Minibinder trials against a bacterial class IV aminotransferase

The residue that stands out at this site is a phenylalanine on a helix of the target, its aromatic ring open to a binder. Leucine and isoleucine lie near it and three arginines follow on the same helix, so greasy and strongly positive surface sit side by side. Proline-rich and glycine-containing loops frame the patch. The target is a class IV aminotransferase from Bacteria, and the binder is a 92-residue minibinder. Structures and binding effects alike come from a prediction model that scores the interface; nothing here has been measured.

Target sequence: MIAVSPPPPPFADAPRLQLQSYAREAAHLKHVATFGLIHARRAARAAGFDDALFVDSEGRISEGSLWNIGFVKGDDVIWPQAPMLAGVAQALVERGLSDAGMTGRTEPVRVADLALFDGAFLCNSATPACAIAAIGERAFTMAPGLIDRLQRAWASNPVQPL
Starting binder, the first template: SPPNIKLYVEAIDGNIYIYNENGEIIIPLNVKELKEFLKKEGLSIEEFVPEVKELLIQYLFKEGIILTEDDYEHIEEIMEKLEELIKEELSQ

A model of the two together, with the target as the first chain:
């Protein structure tokens, strides 16, 4: 029996993300996390993207909406160093990387360095790995099967998500 | 699967809150700021509420929650109540 459920997050299968300045424009609004995030997403969509990805004043990718982002270079997964805690899906992907022949690390990721990565993906509990089609002008073409490798890393954990 | 969430929505002293059964506020909405935001963005209440729903679901997913059909129905009920509360607060 197929359950009827609310629509998933608004992302297409391979979302395109608009780079937006984080905190400089919204920092004066002490309690506007909700309003700021809605504004940013609407601005990204008005510009032809699917969602916003925030960049700090030093050009580092910090975070997007309420999901985690990861980058791939060879067999390495690079998680951007960010002030927010990693979500459960990110933690499970990270723990399973060695079973997929991959290694994870957390480090600053700069917009200027996007060309160095082979791919990018989003993760949350509904979609452990969802390929990103583009960040700003940088298009990504994930190697076939790379998303499957990441999803298998997530699934390889001894304890399934609760 | 058993339901994983229980949420509440209330209007208190010029604010509308969505919070969980532990009393933790997930989404705070100051009514004066909401009125200004809707005007500035050119959004109707009916256009705003689905945006809140998407943020709420993304928050729950980031917290690692797996939503059942009953959870989605509960979220719809919360969104309907949220819309009613916003309309009541902004009509005053």
């Amino acid at each position: 029996m197929i359950a009827v459920s609310p629509p998933p997050p608004p992302f297409a299968d391979a979302p395109r993300l608009q780079l937006q300045s984080y905190a400089r424009e919204a920092a004066h609004l002490k309690h506007v996390a909700t309003f700021g995030l809605i504004h940013a997403r609407r601005a990204a969509r008005a510009a032809g993207f699917d969602d916003a990805l925030f960049v700090d004043s030093e050009g580092r990718i910090s975070e997007g909406s309420l999901w985690n982002i990861g980058f791939v270079k060879g067999d390495d997964v690079i998680w951007p160093q960010a002030p927010m805690l990693a979500g459960v899906a990110q933690a499970l992907v990270e723990r399973g990387l060695s079973d997929a022949g991959m290694t994870g690390r957390t480090e600053p990721v700069r917009v200027a360095d996007l060309a160095l990565f082979d791919g990018a993906f989003l993760c949350n509990s509904a979609t452990p790995a969802c390929a990103i089609a583009a960040i700003g002008e940088r298009a990504f073409t994930m190697a076939p099967g790379l998303i499957d490798r990441l999803q298998r890393a997530w699934a390889s954990n001894p304890v399934q998500p609760l | 699967s058993p339901p994983n969430i229980k949420l509440y929505v209330e209007a208190i002293d010029g604010n509308i809150y969505i919070y969980n059964e532990n009393g933790e506020i997930i989404i705070p909405l100051n009514v004066k700021e909401l009125k200004e935001f809707l005007k500035k963005e050119g959004l109707s209440i009916e256009e705003f509420v689905p945006e809140v729903k998407e943020l709420l679901i993304q928050y729950l997913f980031k917290e690692g929650i797996i939503l059942t059909e009953d959870d989605y129905e509960h979220i719809e009920e919360i969104m309907e109540k949220l819309e009613e509360l916003i309309k009541e607060e902004l009509s005053q």

The phenylalanine is target Phe35, and the arginines are Arg41, Arg42 and Arg45. Binder helix 1 (around residues 33 to 41) and helix 2 (around 48 to 62) cover this region, while helix 3 reaches the target's proline loop. Each trial applies one or two mutations to the current template. Mutated residues are always the binder's.

Trial 1. The mutation is leucine 55 to tryptophan. Leucine 55 sits mid-helix 2, against target Thr34, Leu37, Ile38 and Leu66. The mutation is predicted to impair binding, and the template stays. Tryptophan keeps Thr34, Leu37 and Leu66 but loses Ile38, as does the binder's Phe48. The larger ring is probably too bulky for this spot.

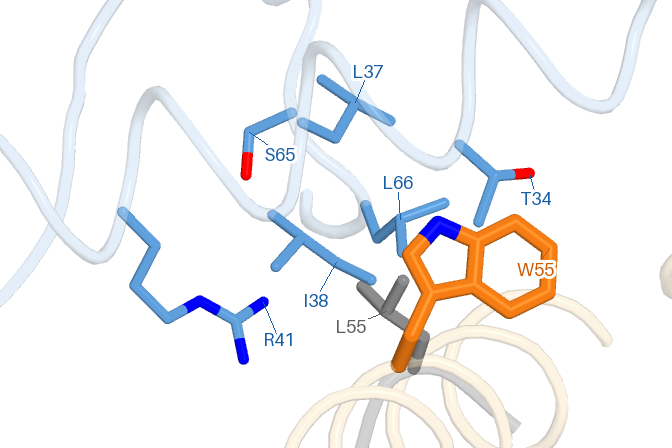
Leucine 55 to tryptophan, with the old side chain in gray, the new one in orange and target residues, including Leu37, Ile38 and Leu66, in blue. In every panel, a dashed line is a polar contact in that particular model; the text follows the consensus of the predictions, so the two can differ.

Trial 2. Two helix 1 mutations come together: glutamate 33 to isoleucine and phenylalanine 37 to leucine. Glutamate 33 hydrogen-bonds target His31, and phenylalanine 37 lies on Phe35 and Ile38. Predicted binding is much weaker, so the template is kept. The model no longer settles on a reliable placement, so new contacts cannot be read. Loss of the aromatic ring may contribute, but the pair does not show which mutation matters.

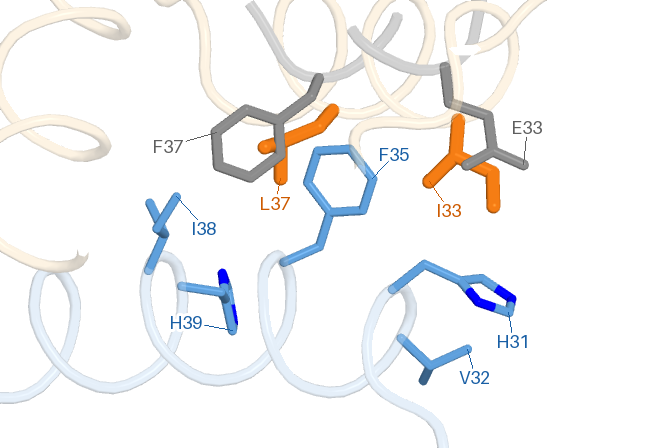
Glutamate 33 to isoleucine and phenylalanine 37 to leucine, near target His31, Phe35 and Ile38.

Trial 3. Tyrosine 59 to isoleucine is paired with glutamate 63 to isoleucine, both on helix 2. The tyrosine only grazes target Leu66, and the glutamate only grazes Val88. Predicted binding is essentially unchanged, and the template stands. Isoleucine 59 now rests on Leu66, while isoleucine 63 is still at the margin of Val88. Elsewhere the binder's Leu55 loses Ile38, which may offset the added greasy contact.

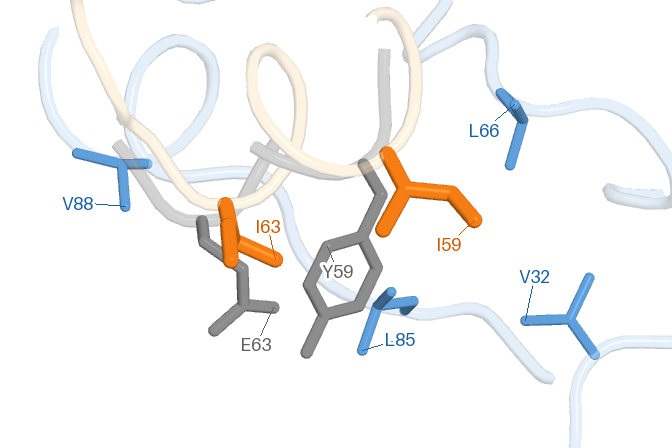
Tyrosine 59 to isoleucine and glutamate 63 to isoleucine, near target Leu66 and Val88.

Trial 4. The mutations are leucine 29 to phenylalanine, on a strand, and lysine 62 to arginine, near the end of helix 2. Leucine 29 touches target Thr34 and Phe35; lysine 62 lies along Leu66. The complex is predicted to be about as stable as before, and the template does not change. Phenylalanine 29 keeps Phe35 but not Thr34. Arginine 62 keeps Leu66, and its backbone now pairs with that of Val88. Lysine and arginine share a positive charge, which probably makes that swap mild.

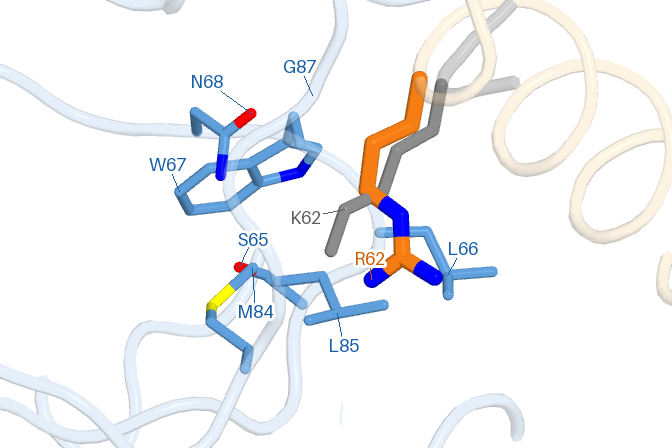
Lysine 62 to arginine, beside target Leu66, Leu85 and Gly87.

Trial 5. Phenylalanine 61 to leucine, on helix 2, comes with glutamate 69 to tryptophan, on helix 3. Phenylalanine 61 packs against target Asn124 and Ala126, and its backbone hydrogen-bonds Ser125. Glutamate 69 merely skims Ala3 and Val4. Together the mutations are predicted to improve binding, and the double mutant becomes the template. Leucine 61 keeps those contacts and adds Pro10. Tryptophan 69 covers Val4, Pro6, Pro7 and Pro8, and its side chain hydrogen-bonds the backbone of Ser5. A broad aromatic plausibly suits a proline-rich loop, but the trial cannot divide the gain between the two.

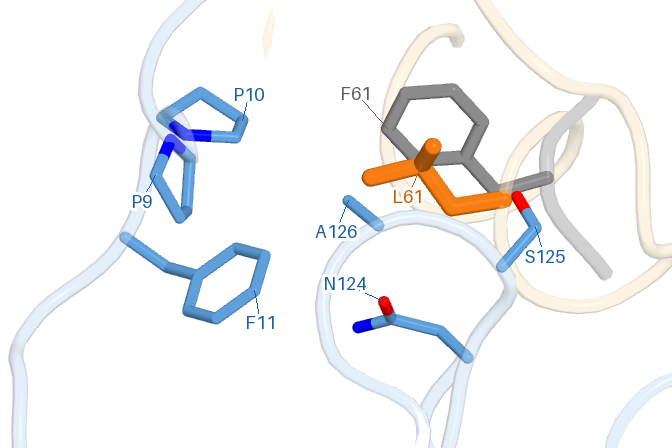
Phenylalanine 61 to leucine, near target Pro10, Asn124, Ser125 and Ala126.

Trial 6. Leucine 43 to methionine, in a loop, joins leucine 55 to phenylalanine. Leucine 43 sits on target Arg42; leucine 55 touches Val32, Thr34, Leu37, Ile38 and Leu66. This pair is predicted to bind more weakly, and the template remains. Methionine 43 still meets Arg42. Phenylalanine 55 gives up Val32 and Thr34 and reaches Arg41, while the binder's Glu41 loses its backbone hydrogen bond to Arg42. An oversized ring at 55 is a likely factor, though not an isolated one.

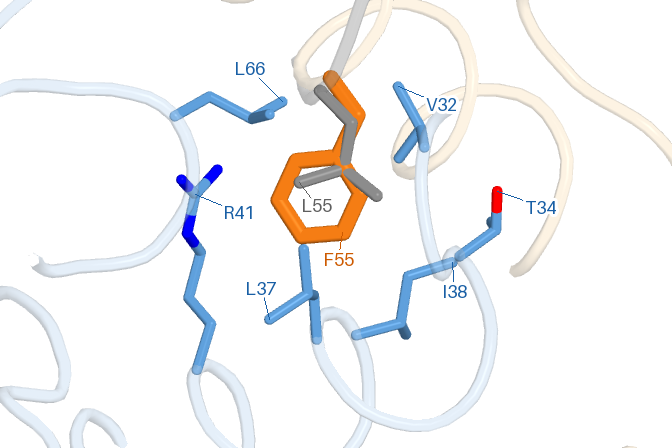
Leucine 55 to phenylalanine, among target Thr34, Leu37, Ile38 and Leu66.

Trial 7. Lysine 62 to proline is combined with leucine 67 to tyrosine. Lysine 62 forms a salt bridge with target Glu63, lies against Leu66, Asn68 and Gly87, and hydrogen-bonds the backbone of Leu85 through its side chain; its own backbone pairs with Val88 and Ala89. Leucine 67, in a loop, just brushes Pro7. The complex is predicted to be strongly destabilized, leaving the template in place. The binder shifts, proline 62 retains only a marginal touch on Leu162, and tyrosine 67 has no steady contact. Proline offers neither lysine's charge nor a backbone NH, a probable part of the loss.

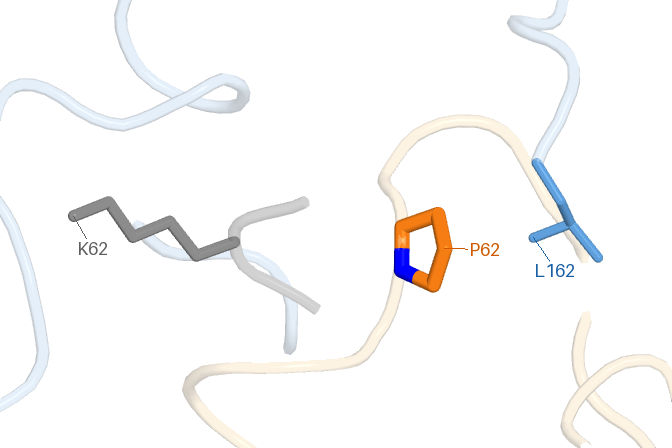
Lysine 62 to proline, with the old binder laid onto the new pose and target Leu162 drawn.

Trial 8. Here glutamine 58 becomes leucine. On helix 2, the glutamine hydrogen-bonds target Arg41 and packs on Leu66 and Trp67. The mutation is predicted to stabilize the complex, and it joins the template. Leucine 58 gives up Arg41 and Trp67, keeps Leu66 and gains Phe11; the binder's Glu51 also gains a salt bridge with Arg45. A greasy side chain probably suits Phe11 and Leu66 better than a polar amide.

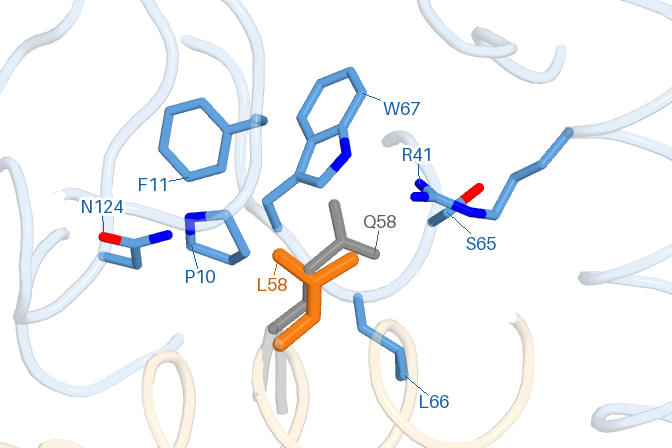
Glutamine 58 to leucine, near target Phe11, Arg41, Leu66 and Trp67.

Trial 9. The mutation is leucine 61 to proline. Leucine 61 packs on target Asn124 and Ala126, with its backbone hydrogen-bonded to Ser125. Predicted binding is far weaker, and the template is retained. Proline 61 still meets Ser125 but loses Asn124, Ala126 and the backbone-to-backbone pairing. Lacking a backbone NH, proline is a poor fit within a helix, which likely explains much of the damage.

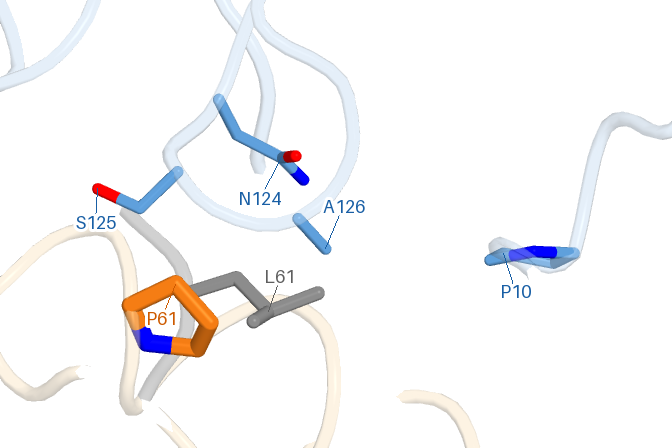
Leucine 61 to proline, beside target Asn124, Ser125 and Ala126.

Trial 10. Phenylalanine 37 changes to tyrosine. On helix 1, the phenylalanine lies against target Phe35 and Ile38. The mutant is predicted to bind more weakly, and the template holds. Tyrosine 37 keeps Phe35 and hydrogen-bonds the backbone of His39, but loses Ile38. The binder's Glu41 also lets go of Arg42, which Glu51 picks up instead. The added polar hydroxyl may be unwelcome in this greasy contact.

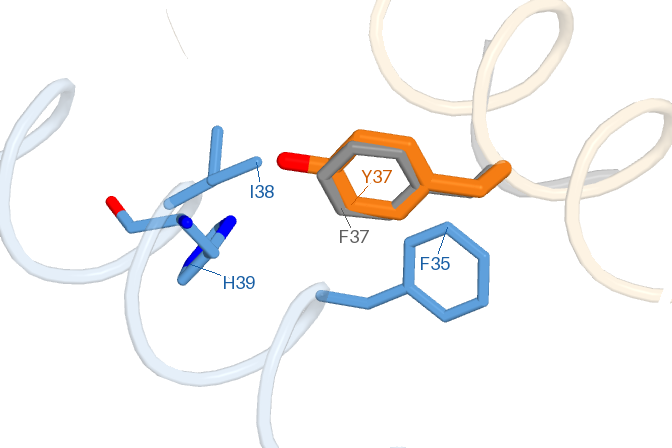
Phenylalanine 37 to tyrosine, near target Phe35, Ile38 and His39.

Trial 11. Leucine 55 is replaced again, this time by arginine. The leucine touches target Thr34, Leu37, Ile38 and Leu66. The mutation is predicted to impair binding severely, so the template is unchanged. Arginine 55 still reaches Leu37, Ile38 and Leu66 but comes close to Arg41. Repulsion between like charges, in a place that held a greasy side chain, is the likely cause.

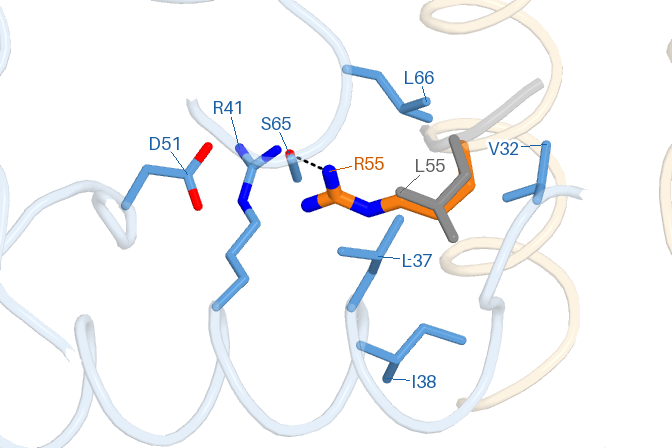
Leucine 55 to arginine, near target Leu37, Ile38, Arg41 and Leu66.

Trial 12. Leucine 67 becomes tryptophan. The leucine, in the loop after helix 2, barely meets target Pro7. Predicted binding stays level, and the template is not replaced. Tryptophan 67 does settle on Pro7, and the binder's Leu58 gains Pro10. The added contacts bring no predicted benefit, and they do not show why.

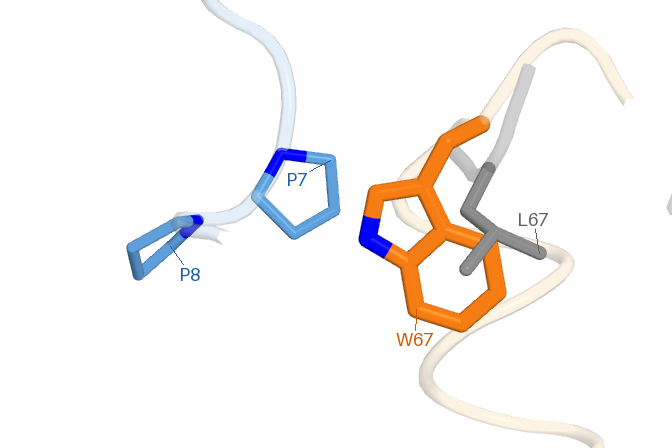
Leucine 67 to tryptophan, near target Pro7 and Pro8.

Trial 13. Glutamate 21 to lysine, in a loop, is tried with lysine 40 to methionine, on helix 1. Neither original residue has a steady contact with the target. Predicted binding does not move, and the template carries on. The new residues make no steady contact either, which fits the flat result.

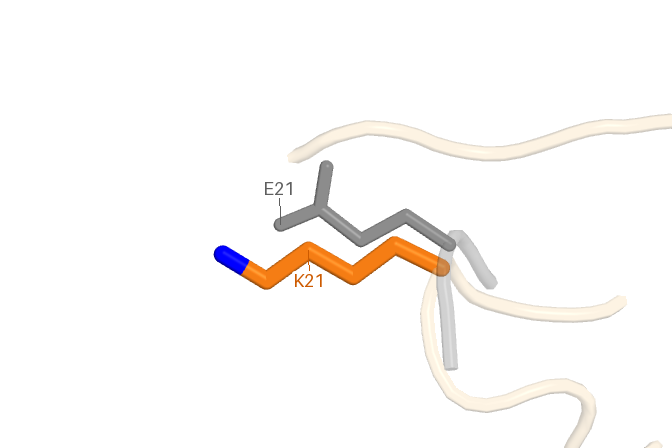
Glutamate 21 to lysine, with no target residue close enough to draw.

Trial 14. The mutation is phenylalanine 48 to leucine, early in helix 2. The phenylalanine packs on target Phe35 and Ile38. The complex is predicted to be neither stabilized nor destabilized to any real degree, and the template stays. Leucine 48 only grazes Ile38. The smaller side chain loses contact at no predicted cost, so this ring appears to add little.

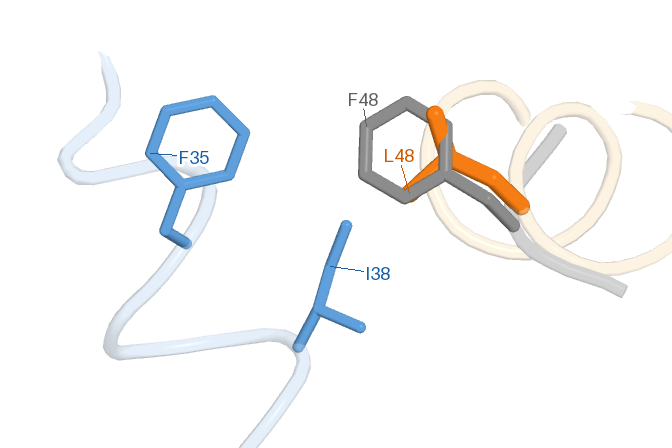
Phenylalanine 48 to leucine, near target Phe35 and Ile38.

Trial 15. Glutamate 54 to tryptophan and leucine 61 to asparagine, both on helix 2, are made together. Glutamate 54 holds salt bridges with target Arg41 and Arg45; leucine 61 packs on Asn124 and Ala126 and hydrogen-bonds Ser125 through its backbone. Predicted binding is weaker, and the template persists. Tryptophan 54 lies on Pro10 and Arg41, while asparagine 61 keeps Asn124 and Ser125 but not Ala126. Losing a negative charge beside two arginines probably hurts, though the share of each mutation is unknown.

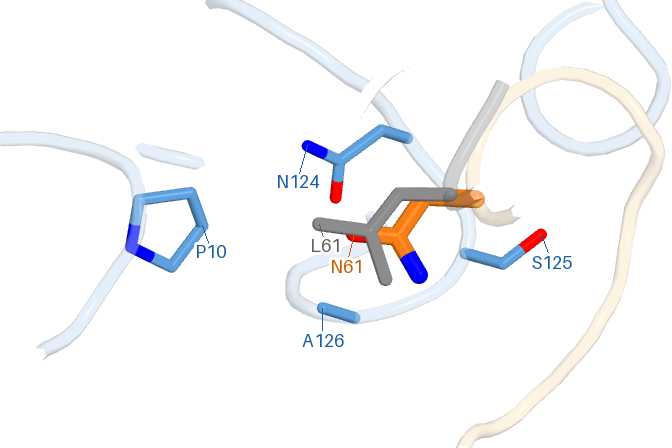
Leucine 61 to asparagine, near target Asn124, Ser125 and Ala126.

Trial 16. Leucine 43 to isoleucine is paired with glutamate 51 to leucine. Leucine 43 rests on target Arg42; glutamate 51, on helix 2, touches Ile38 and forms a salt bridge with Arg45. The pair is predicted to bind much more weakly, and the template is kept. No dependable placement emerges, so the new contacts are unknown. Removing a negative charge that faces arginine may well matter, but the mutations are not separated.

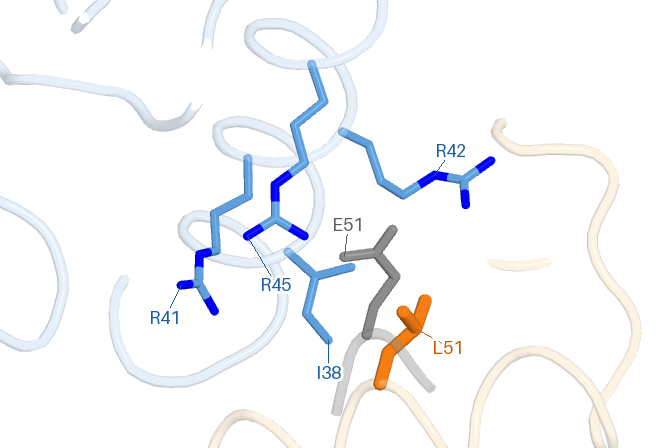
Glutamate 51 to leucine, near target Ile38, Arg41, Arg42 and Arg45.

Trial 17. Proline 28 to serine, on a strand, accompanies tryptophan 69 to threonine. Proline 28 sits on target His31. Tryptophan 69 covers Pro6, Pro7 and Pro8, and its side chain hydrogen-bonds the backbone of Ser5. Predicted binding is about equal, and the template is not changed. Serine 28 keeps His31, threonine 69 has no steady contact, and the binder's Leu58 gains Pro10. The contacts do not explain why losing the tryptophan's costs so little.

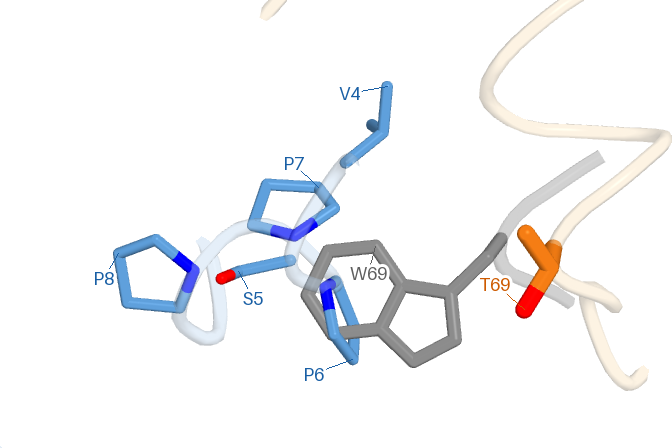
Tryptophan 69 to threonine, near target Ser5, Pro6, Pro7 and Pro8.

The overall best is the template from trial 8. It carries phenylalanine 61 to leucine, glutamate 69 to tryptophan and glutamine 58 to leucine, and is predicted to bind more tightly than the starting design.

Final binder: SPPNIKLYVEAIDGNIYIYNENGEIIIPLNVKELKEFLKKEGLSIEEFVPEVKELLILYLLKEGIILTWDDYEHIEEIMEKLEELIKEELSQ

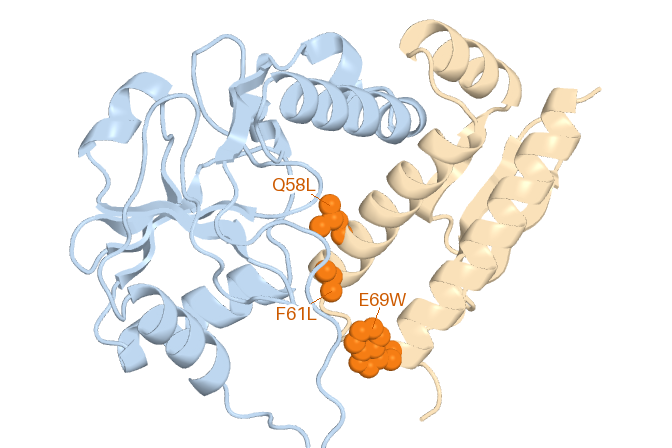
The whole final complex, with the target in pale blue, the binder in pale orange and the side chains that differ from the start as orange spheres.

What this target wants from a binder

The predictions favor a greasy core with negative charge beside it. Position 55 is the clearest case: leucine suits target Leu37, Ile38 and Leu66, while tryptophan and arginine each weaken predicted binding, and phenylalanine does so in a pair. Position 58 favors leucine over glutamine, against Phe11 and Leu66. Position 37 favors phenylalanine over tyrosine; leucine there was tested only within a failing pair. Contact alone is a weak guide, since phenylalanine 48 can shrink to leucine without predicted loss.

Around Arg41, Arg42 and Arg45, glutamates at 41, 51 and 54 supply matching charge. Replacing 51 or 54 went with weaker predictions, but always alongside a second mutation; position 41 was never mutated. A positive charge at 55 is best avoided.

At the end of helix 2, position 61 favors leucine over proline, which costs a great deal; asparagine looks doubtful, having been tested only in a pair. Position 62 appears to accept lysine or arginine, while proline there belonged to a pair that fared very badly. Along the proline loop, the case for an aromatic is open: tryptophan 69 arrived with a gain it shares with leucine 61, its later loss alongside a second mutation cost nothing, and tryptophan 67 added contact without benefit.